# Nanobody design against Neobatrachia profilin

The target was profilin from Neobatrachia.

Target sequence: MSWNDYINNFVDGTVCTDAVILSLSPPHGVWAGHSSGNLCSVTAQEITPLISKDRNQLFINGIVLGGVKCSVLRDLWNEDSQQCLDARTKSSDGGTTFNIHMVRTNQAIVILKGGNGIHGGQLSQKCFDTIKYLRGVGY

Starting nanobody (numbered sequentially along the chain, like the target): EVQLVESGGGLVQAGESLRLSCAASGSTFGLTMYGWYRQPPGKQREGVAAIFSRGLIAYAESVKGRFAISKANAKNTVYLQMNSLRPEDTAVYYCKVSRGYDGYWGQGTQVTVSS

This is the structural model for those sequences.
Amino acid sequence: MSWNDYINNFVDGTVCTDAVILSLSPPHGVWAGHSSGNLCSVTAQEITPLISKDRNQLFINGIVLGGVKCSVLRDLWNEDSQQCLDARTKSSDGGTTFNIHMVRTNQAIVILKGGNGIHGGQLSQKCFDTIKYLRGVGY
Amino acid sequence: EVQLVESGGGLVQAGESLRLSCAASGSTFGLTMYGWYRQPPGKQREGVAAIFSRGLIAYAESVKGRFAISKANAKNTVYLQMNSLRPEDTAVYYCKVSRGYDGYWGQGTQVTVSS
């Protein structure tokens, strides 16, 4: 079983259109990502602010994922029962923006991008049982 | 409501095999995960294997290559084939199924592996 199988489980082309799994620990290597998406291009430099102690900078500066700027909507990263962060892509020209749901486990960060009109709760619900399983087996 | 009934547990010697079954009944439409967990003596419950609706099959590292999970869709039944059993596999084994945030557990079946 490969980490690509997890990506294929998440990306259905409607609720979730892009996904990446990467190491929680530096240097934040990508374990797998959807090959036609942009999240697989995420860099350690882009991830470093996500795990920083200074959480206010995430709301002030936003985050960048695979070269795409995002606004942080809700930060539950340090809340033991959620360990997640919600964001939304920015549009410079008023085009469509998409919800981003990020979840940490013991060893990994999982990032999902929603399709057009997809709510952040739908992304959370889509990955919940899979993320809970990963935590349950030590990841 | 989903009801789960596990079977197939028992006492075996190290190196032997067991096959666990879990039959799901009730409101089973739309279940997205079928899995096995276990609780070793004195330890917390841990994941063993799972099948997800889009075909992902996942195993804990300690059981890879020895255990195989499968599902009979027509019977809403998930199986765990446990080969090359070791004393550390001794545990109560629980079936779990889920649909989004809703999770349903079986009552558990004891597996004991003697050296």
């Amino acid at each position: 079983m490969s980490w690509n199988d997890y990506i294929n489980n998440f990306v259905d082309g409607t609720v979730c259109t892009d996904a990446v799994i990467l190491s929680l620990s530096p240097p934040h290597g990508v374990w797998a990502g959807h090959s036609s998406g942009n999240l697989c291009s995420v860099t350690a430099q882009e991830i470093t602010p996500l795990i920083s102690k200074d959480r206010n900078q995430l709301f002030i500066n936003g985050i960048v994922l695979g070269g795409v700027k995002c606004s942080v909507l809700r930060d539950l990263w340090n809340e033991d029962s959620q360990q997640c962060l919600d964001a939304r892509t920015k549009s410079s020209d008023g085009g469509t923006t998409f919800n981003i749901h990020m979840v940490r486990t013991n060893q990994a960060i999982v990032i999902l991008k929603g399709g057009n009109g997809i709510h952040g709760g739908q992304l959370s619900q889509k990955c919940f049982d899979t993320i809970k399983y990963l935590r349950g087996v030590g990841y | 409501e989903v009801q789960l009934v596990e079977s197939g547990g028992g006492l075996v010697q190290a190196g032997e095999s067991l096959r666990l079954s879990c039959a799901a009944s009730g409101s089973t439409f739309g279940l997205t995960m079928y899995g096995w967990y276990r609780q070793p003596p004195g330890k917390q419950r841990e994941g063993v294997a799972a099948i997800f609706s889009r075909g992902l099959i996942a195993y804990a590292e300690s059981v890879k290559g020895r255990f195989a999970i499968s599902k009979a869709n027509a019977k809403n039944t998930v199986y765990l084939q446990m080969n090359s059993l070791r004393p550390e596999d001794t545990a109560v084994y629980y079936c779990k199924v889920s649909r989004g945030y809703d999770g349903y557990w079986g009552q558990g079946t004891q597996v004991t592996v003697s050296s």

Nothing was measured: all structures and effects on binding are a model's predictions.

## Round 1: R54W

Binder Arg54, in CDR2, hydrogen-bonded to the backbone of target Asn8 and Val11 and lay against Asn9 and Asp12. With R54W applied, binding was predicted to weaken. The variant could not be placed reliably on the target. Tryptophan probably could not reproduce the bonds that arginine's long, flexible side chain donated.

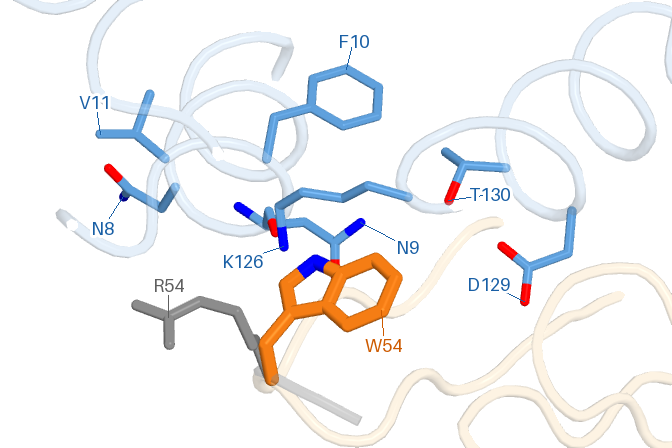
R54W overlaid on the earlier pose near Asn8, Asn9 and Val11, with the old side chain gray, the new one orange and target residues blue. The close-ups each come from a single predicted structure, whose polar contacts are dashed; the text follows the consensus of the predictions, so the two can differ.

## Round 2: T32N

Binder Thr32, in CDR1, hydrogen-bonded to target Asp129. Introduced into the working design, still the starting sequence, T32N produced a predicted loss in binding. No dependable pose emerged. Asparagine can also donate hydrogen bonds, but its reach and geometry may have suited this carboxylate less well.

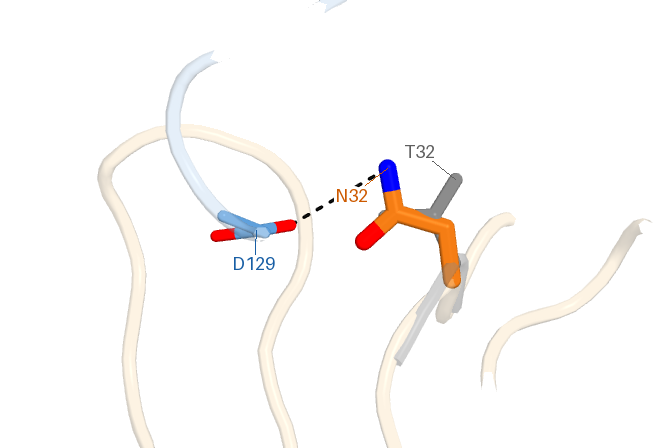
T32N beside target Asp129.

## Round 3: Y101F

Binder Tyr101, in CDR3, rested on target Ser124, Gln125 and Phe128 and hydrogen-bonded to Ser124. Y101F was flagged for a predicted drop in affinity. Its placement was uncertain. Phenylalanine lacks only the hydroxyl, which suggested that the bond to Ser124 mattered.

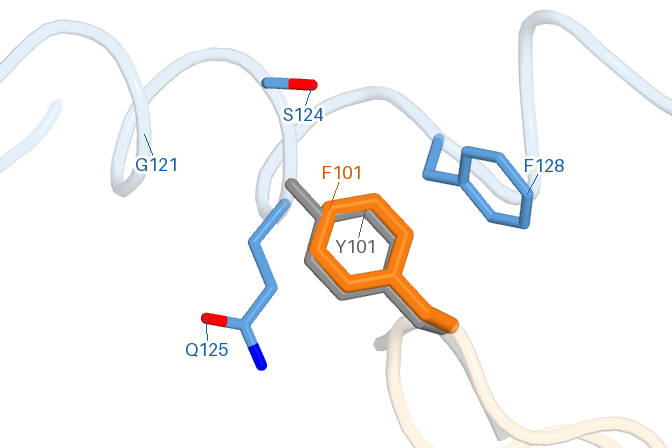
Y101F with target Ser124, Gln125 and Phe128.

## Round 4: R54I

R54I put a branched hydrocarbon in place of the binder arginine that bonded to the backbone of target Asn8 and Val11. Predicted binding was worse than that of the working design, and the model found no convincing pose. Isoleucine has no side-chain donor, so it presumably left those backbone groups without a partner.

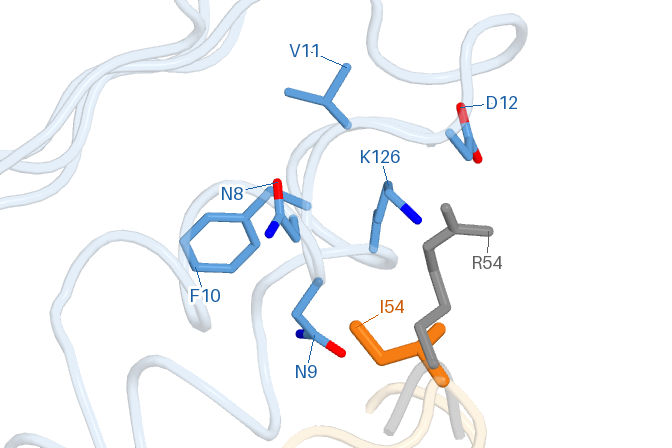
R54I overlaid on the earlier pose near target Asn8, Asn9, Val11 and Asp12.

## Round 5: T32I

T32I kept the branching of binder Thr32, the partner of target Asp129, but exchanged its hydroxyl for an ethyl group. The predicted call was reduced binding. The complex was poorly defined. Together with T32N, this suggested that Asp129 preferred a short hydroxyl side chain to either an amide or a hydrocarbon.

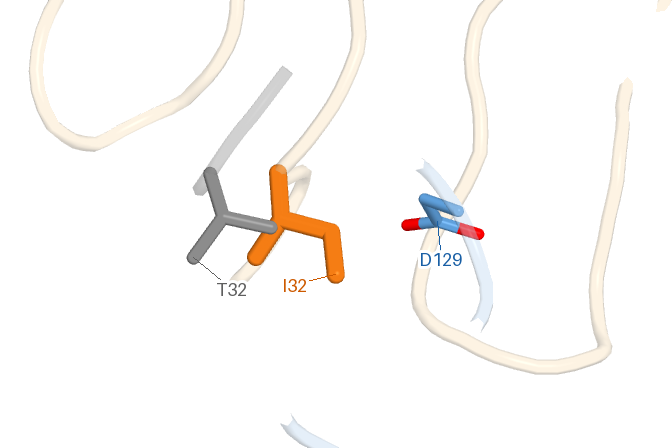
T32I beside target Asp129.

## Round 6: R54L

R54L placed leucine where binder Arg54 met target Asn8, Asn9, Val11 and Asp12. When it was applied, the model expected binding to weaken. The pose was again unreliable. Leucine offers neither hydrogen bonds nor a positive charge near Asp12, a likely handicap at this polar site.

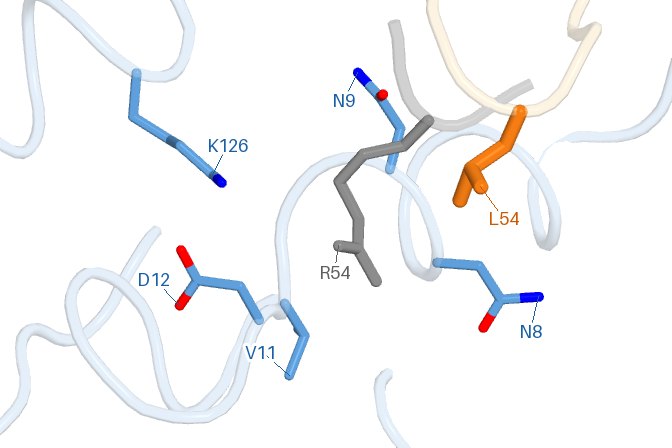
R54L near target Asn8, Asn9, Val11 and Asp12.

## Round 7: A58P

Binder Ala58, in CDR2, sat against target Tyr133 and hydrogen-bonded to it through the binder's backbone. Introduced into the working design, A58P produced a large predicted gain in binding and was carried forward.

Pro58 kept both interactions, so the contacts alone did not explain the gain. Proline restricts the backbone and may have held this stretch in a shape suited to Tyr133, while giving the aromatic ring more nonpolar surface to lean on.

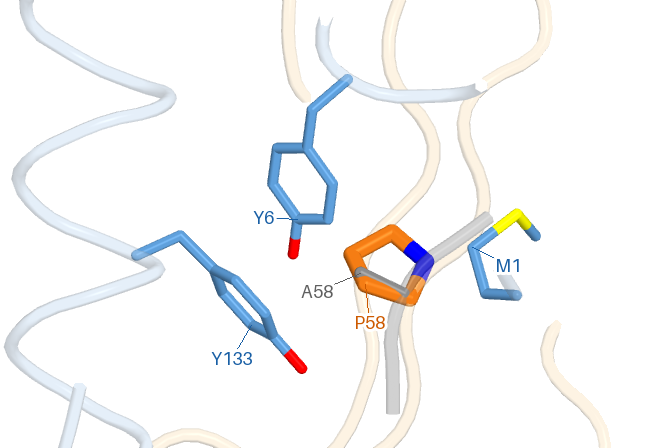
A58P with target Met1, Tyr6 and Tyr133.

## Round 8: G103E

Binder Gly103, in CDR3, had no consistent contact with the target. On the A58P design, G103E was flagged for a predicted loss of affinity and was set aside.

Glu103 did form a salt bridge with target Lys132, so the contacts did not account for the loss. Possibly the bridge did not repay the cost of desolvating the charges or giving up glycine's flexibility.

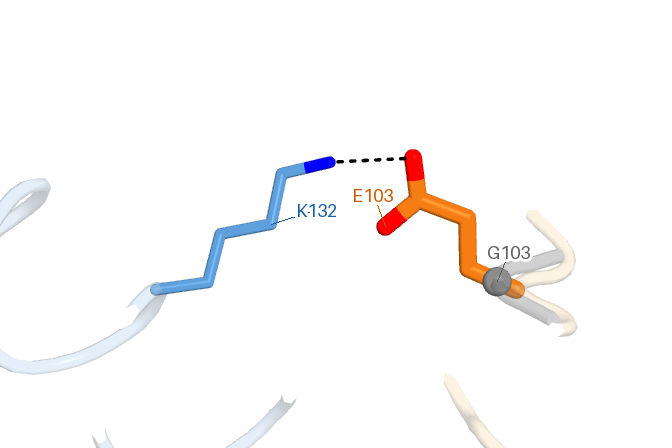
G103E beside target Lys132.

## Round 9: A50I

Binder Ala50, in CDR2, touched target Tyr133. Predicted binding after A50I was better than that of the working design, which now became A58P plus A50I.

Ile50 also lay against Tyr133, and its larger hydrophobic side chain probably covered the ring more fully. The gain came despite lost hydrogen bonds from the backbone of binder Gly47 to target Gly136, and from that of binder Val48 and Ala49 to Tyr133.

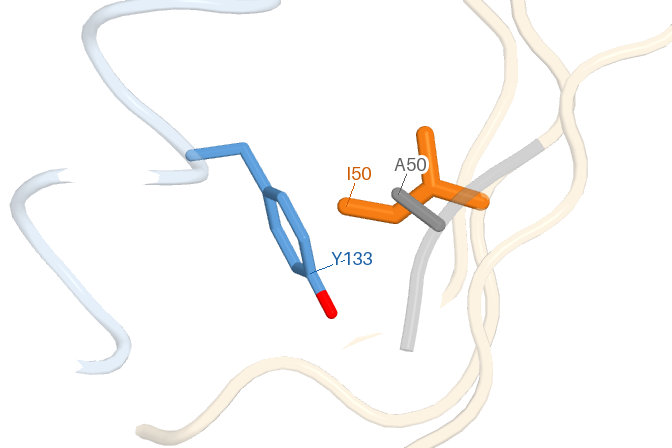
A50I beside target Tyr133.

## Round 10: G103E

G103E was now made in the design carrying A58P and A50I, where binder Gly103 still had no steady partner. The predicted call was enhanced binding, and the mutation joined the working design.

Glu103 again formed a salt bridge with target Lys132. The hydrogen bond from binder Thr32 to target Asp129, which had lapsed since the starting design, also returned. Only A50I distinguished this background from that of round 8, so Ile50 may have seated the binder in a way that made the charge pair worthwhile.

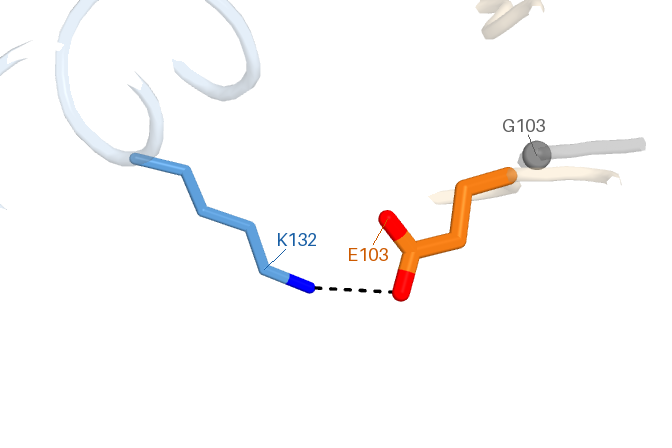
G103E beside target Lys132.

## Round 11: Y101W

Y101W enlarged the ring of binder Tyr101, which lay on target Ser124, Gln125 and Phe128 and hydrogen-bonded to Ser124. With it applied, binding was predicted to weaken sharply.

Trp101 touched the same residues but lost the hydrogen bond. As with Y101F, an aromatic ring without tyrosine's hydroxyl appeared insufficient.

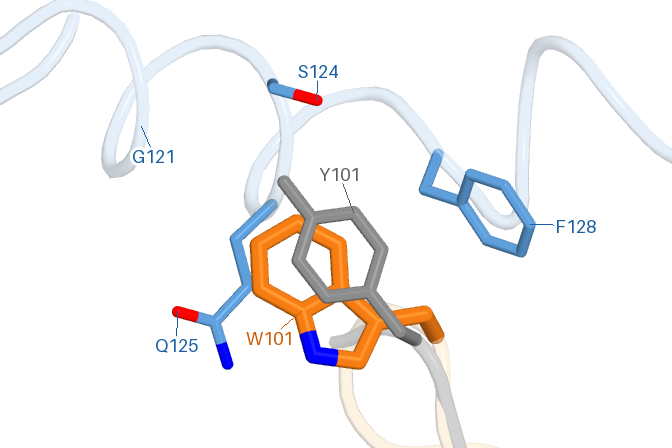
Y101W with target Ser124, Gln125 and Phe128.

## Round 12: L56G

Binder Leu56, in CDR2, nestled against target Met1, Asp5, Tyr6 and Asn9. Introduced into the working design, L56G produced a large predicted loss in binding.

Gly56 only grazed Asp5. Binder Phe52 picked up contacts with target Tyr6 and Asn9 but left Tyr133, and binder Pro58 reached Tyr6. These neighbors seemed to shift toward the gap without making up for leucine's fit.

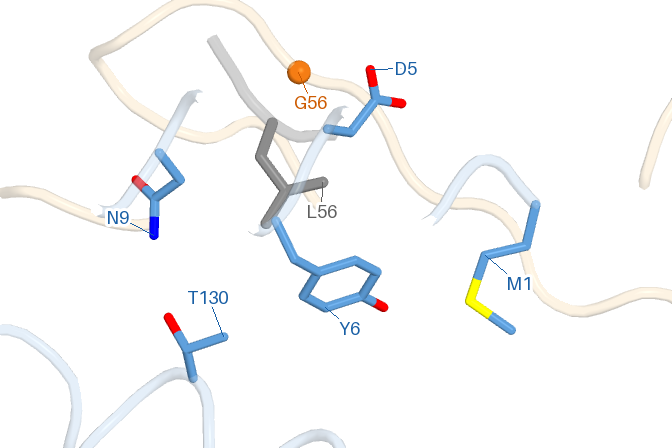
L56G with target Met1, Asp5, Tyr6 and Asn9.

## Round 13: F52S

Binder Phe52, in CDR2, lay across target Asp129, Thr130 and Tyr133. F52S was flagged for a steep predicted drop in affinity. No trustworthy pose was found. Small, polar serine probably left bare the stretch of helix that the ring had covered.

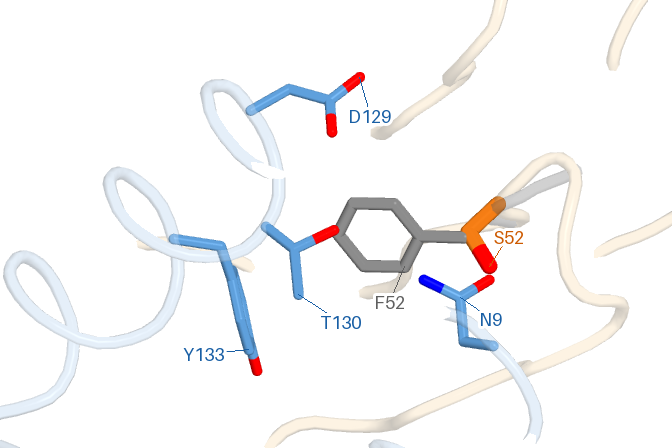
F52S overlaid on the earlier pose near target Asp129, Thr130 and Tyr133.

## Round 14: R54Y

R54Y offered a ring and a hydroxyl in place of binder Arg54, still bonded to the backbone of target Asn8 and Val11. Predicted binding was far worse than that of the working design, and the placement was uncertain. With tryptophan, isoleucine and leucine also disfavored, the site appeared to depend on arginine's combination of reach, charge and hydrogen-bond donors.

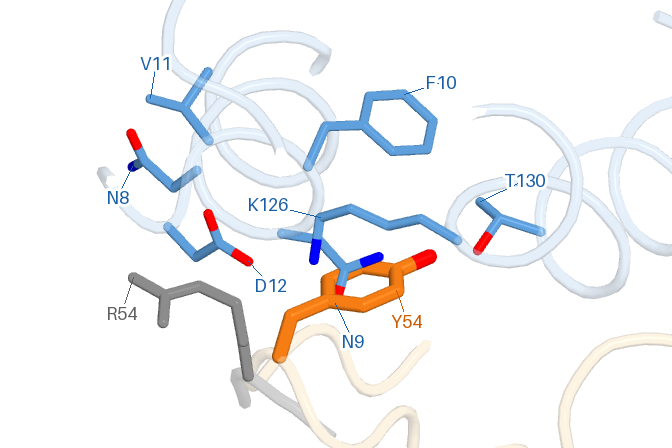
R54Y overlaid on the earlier pose near target Asn8, Asn9, Val11 and Asp12.

## Round 15: Y101A

Y101A trimmed binder Tyr101, the partner of target Ser124, Gln125 and Phe128, to a methyl group. The predicted call was greatly reduced binding. The model settled on no reliable arrangement. Alanine likely gave up both the hydrogen bond and most of the contact with the helix.

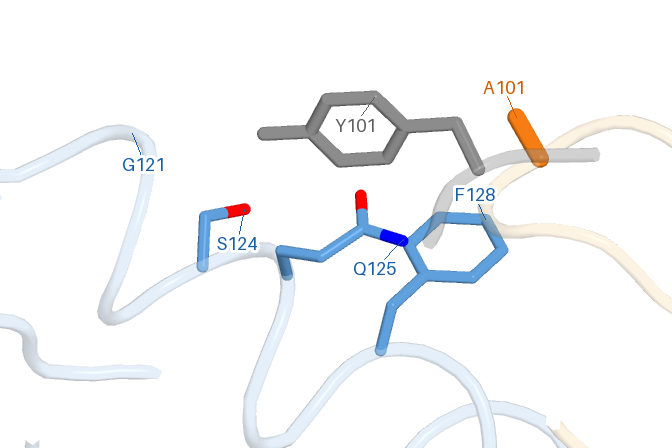
Y101A with target Ser124, Gln125 and Phe128.

## Round 16: Y101P

Y101P put proline where binder Tyr101 bonded to target Ser124 and lay along Gln125 and Phe128. When it was applied, binding was expected to weaken markedly. The complex was ill defined. Like every other replacement here, proline lacked the hydroxyl, and it may also have distorted CDR3.

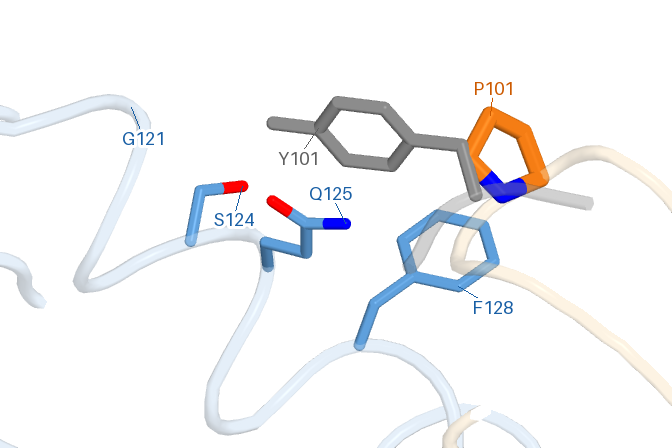
Y101P with target Ser124, Gln125 and Phe128.

## Round 17: L56I

L56I swapped binder Leu56, in contact with target Met1, Asp5, Tyr6 and Asn9, for its isomer. In the working design, it produced a large predicted loss in binding. No credible pose emerged. Isoleucine branches closer to the backbone, so this result and L56G suggested that the site needed leucine's shape as well as its bulk.

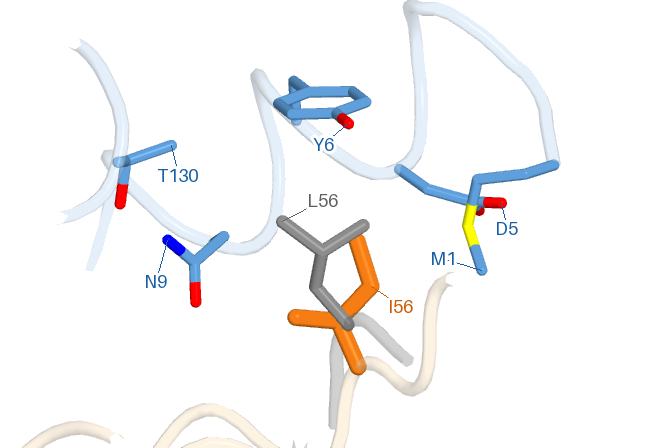
L56I overlaid on the earlier pose near target Met1, Asp5, Tyr6 and Asn9.

## Final design and what the target favored

The best design was that of round 10, carrying A50I, A58P and G103E. It was predicted to bind far better than the starting nanobody, with a confidently modelled interface.

Final sequence: EVQLVESGGGLVQAGESLRLSCAASGSTFGLTMYGWYRQPPGKQREGVAIIFSRGLIPYAESVKGRFAISKANAKNTVYLQMNSLRPEDTAVYYCKVSRGYDEYWGQGTQVTVSS

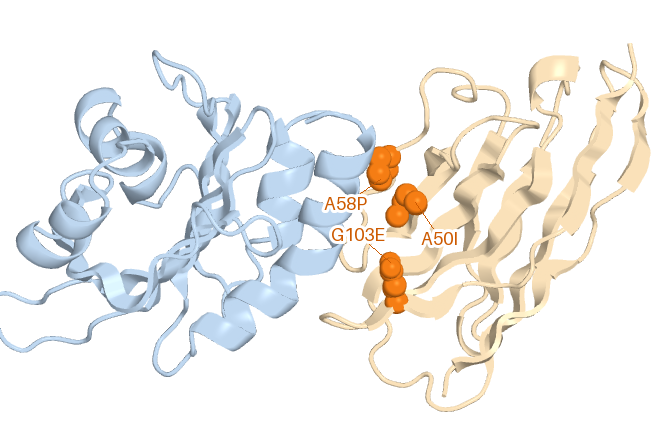
The final complex, with the target pale blue, the binder pale orange and the side chains that differ from the start as orange spheres.

The predictions favored nonpolar cover for target Tyr133, supplied by proline at binder position 58, isoleucine at 50 and phenylalanine at 52. On the same helix they favored hydroxyl groups: binder Thr32 for target Asp129, and binder Tyr101 for target Ser124, with its ring against Gln125 and Phe128. Binder Met33 and Ser98 also met Asp129 but were never varied.

Near the target's N-terminus, the model preferred leucine at binder position 56 against Met1, Asp5, Tyr6 and Asn9, and arginine at 54 for the backbone of Asn8 and Val11. Glutamate at binder position 103 paired with target Lys132 but was favored only once Ile50 was present. Binder Lys96 remained close to Lys132, a possible repulsion that went untested.

The predictions argued against aromatic or aliphatic replacements for Arg54, removing the hydroxyl of Thr32 or Tyr101, shrinking Phe52, and removing or reshaping the side chain of Leu56. At these positions, even conservative swaps such as Y101F and L56I lowered predicted binding.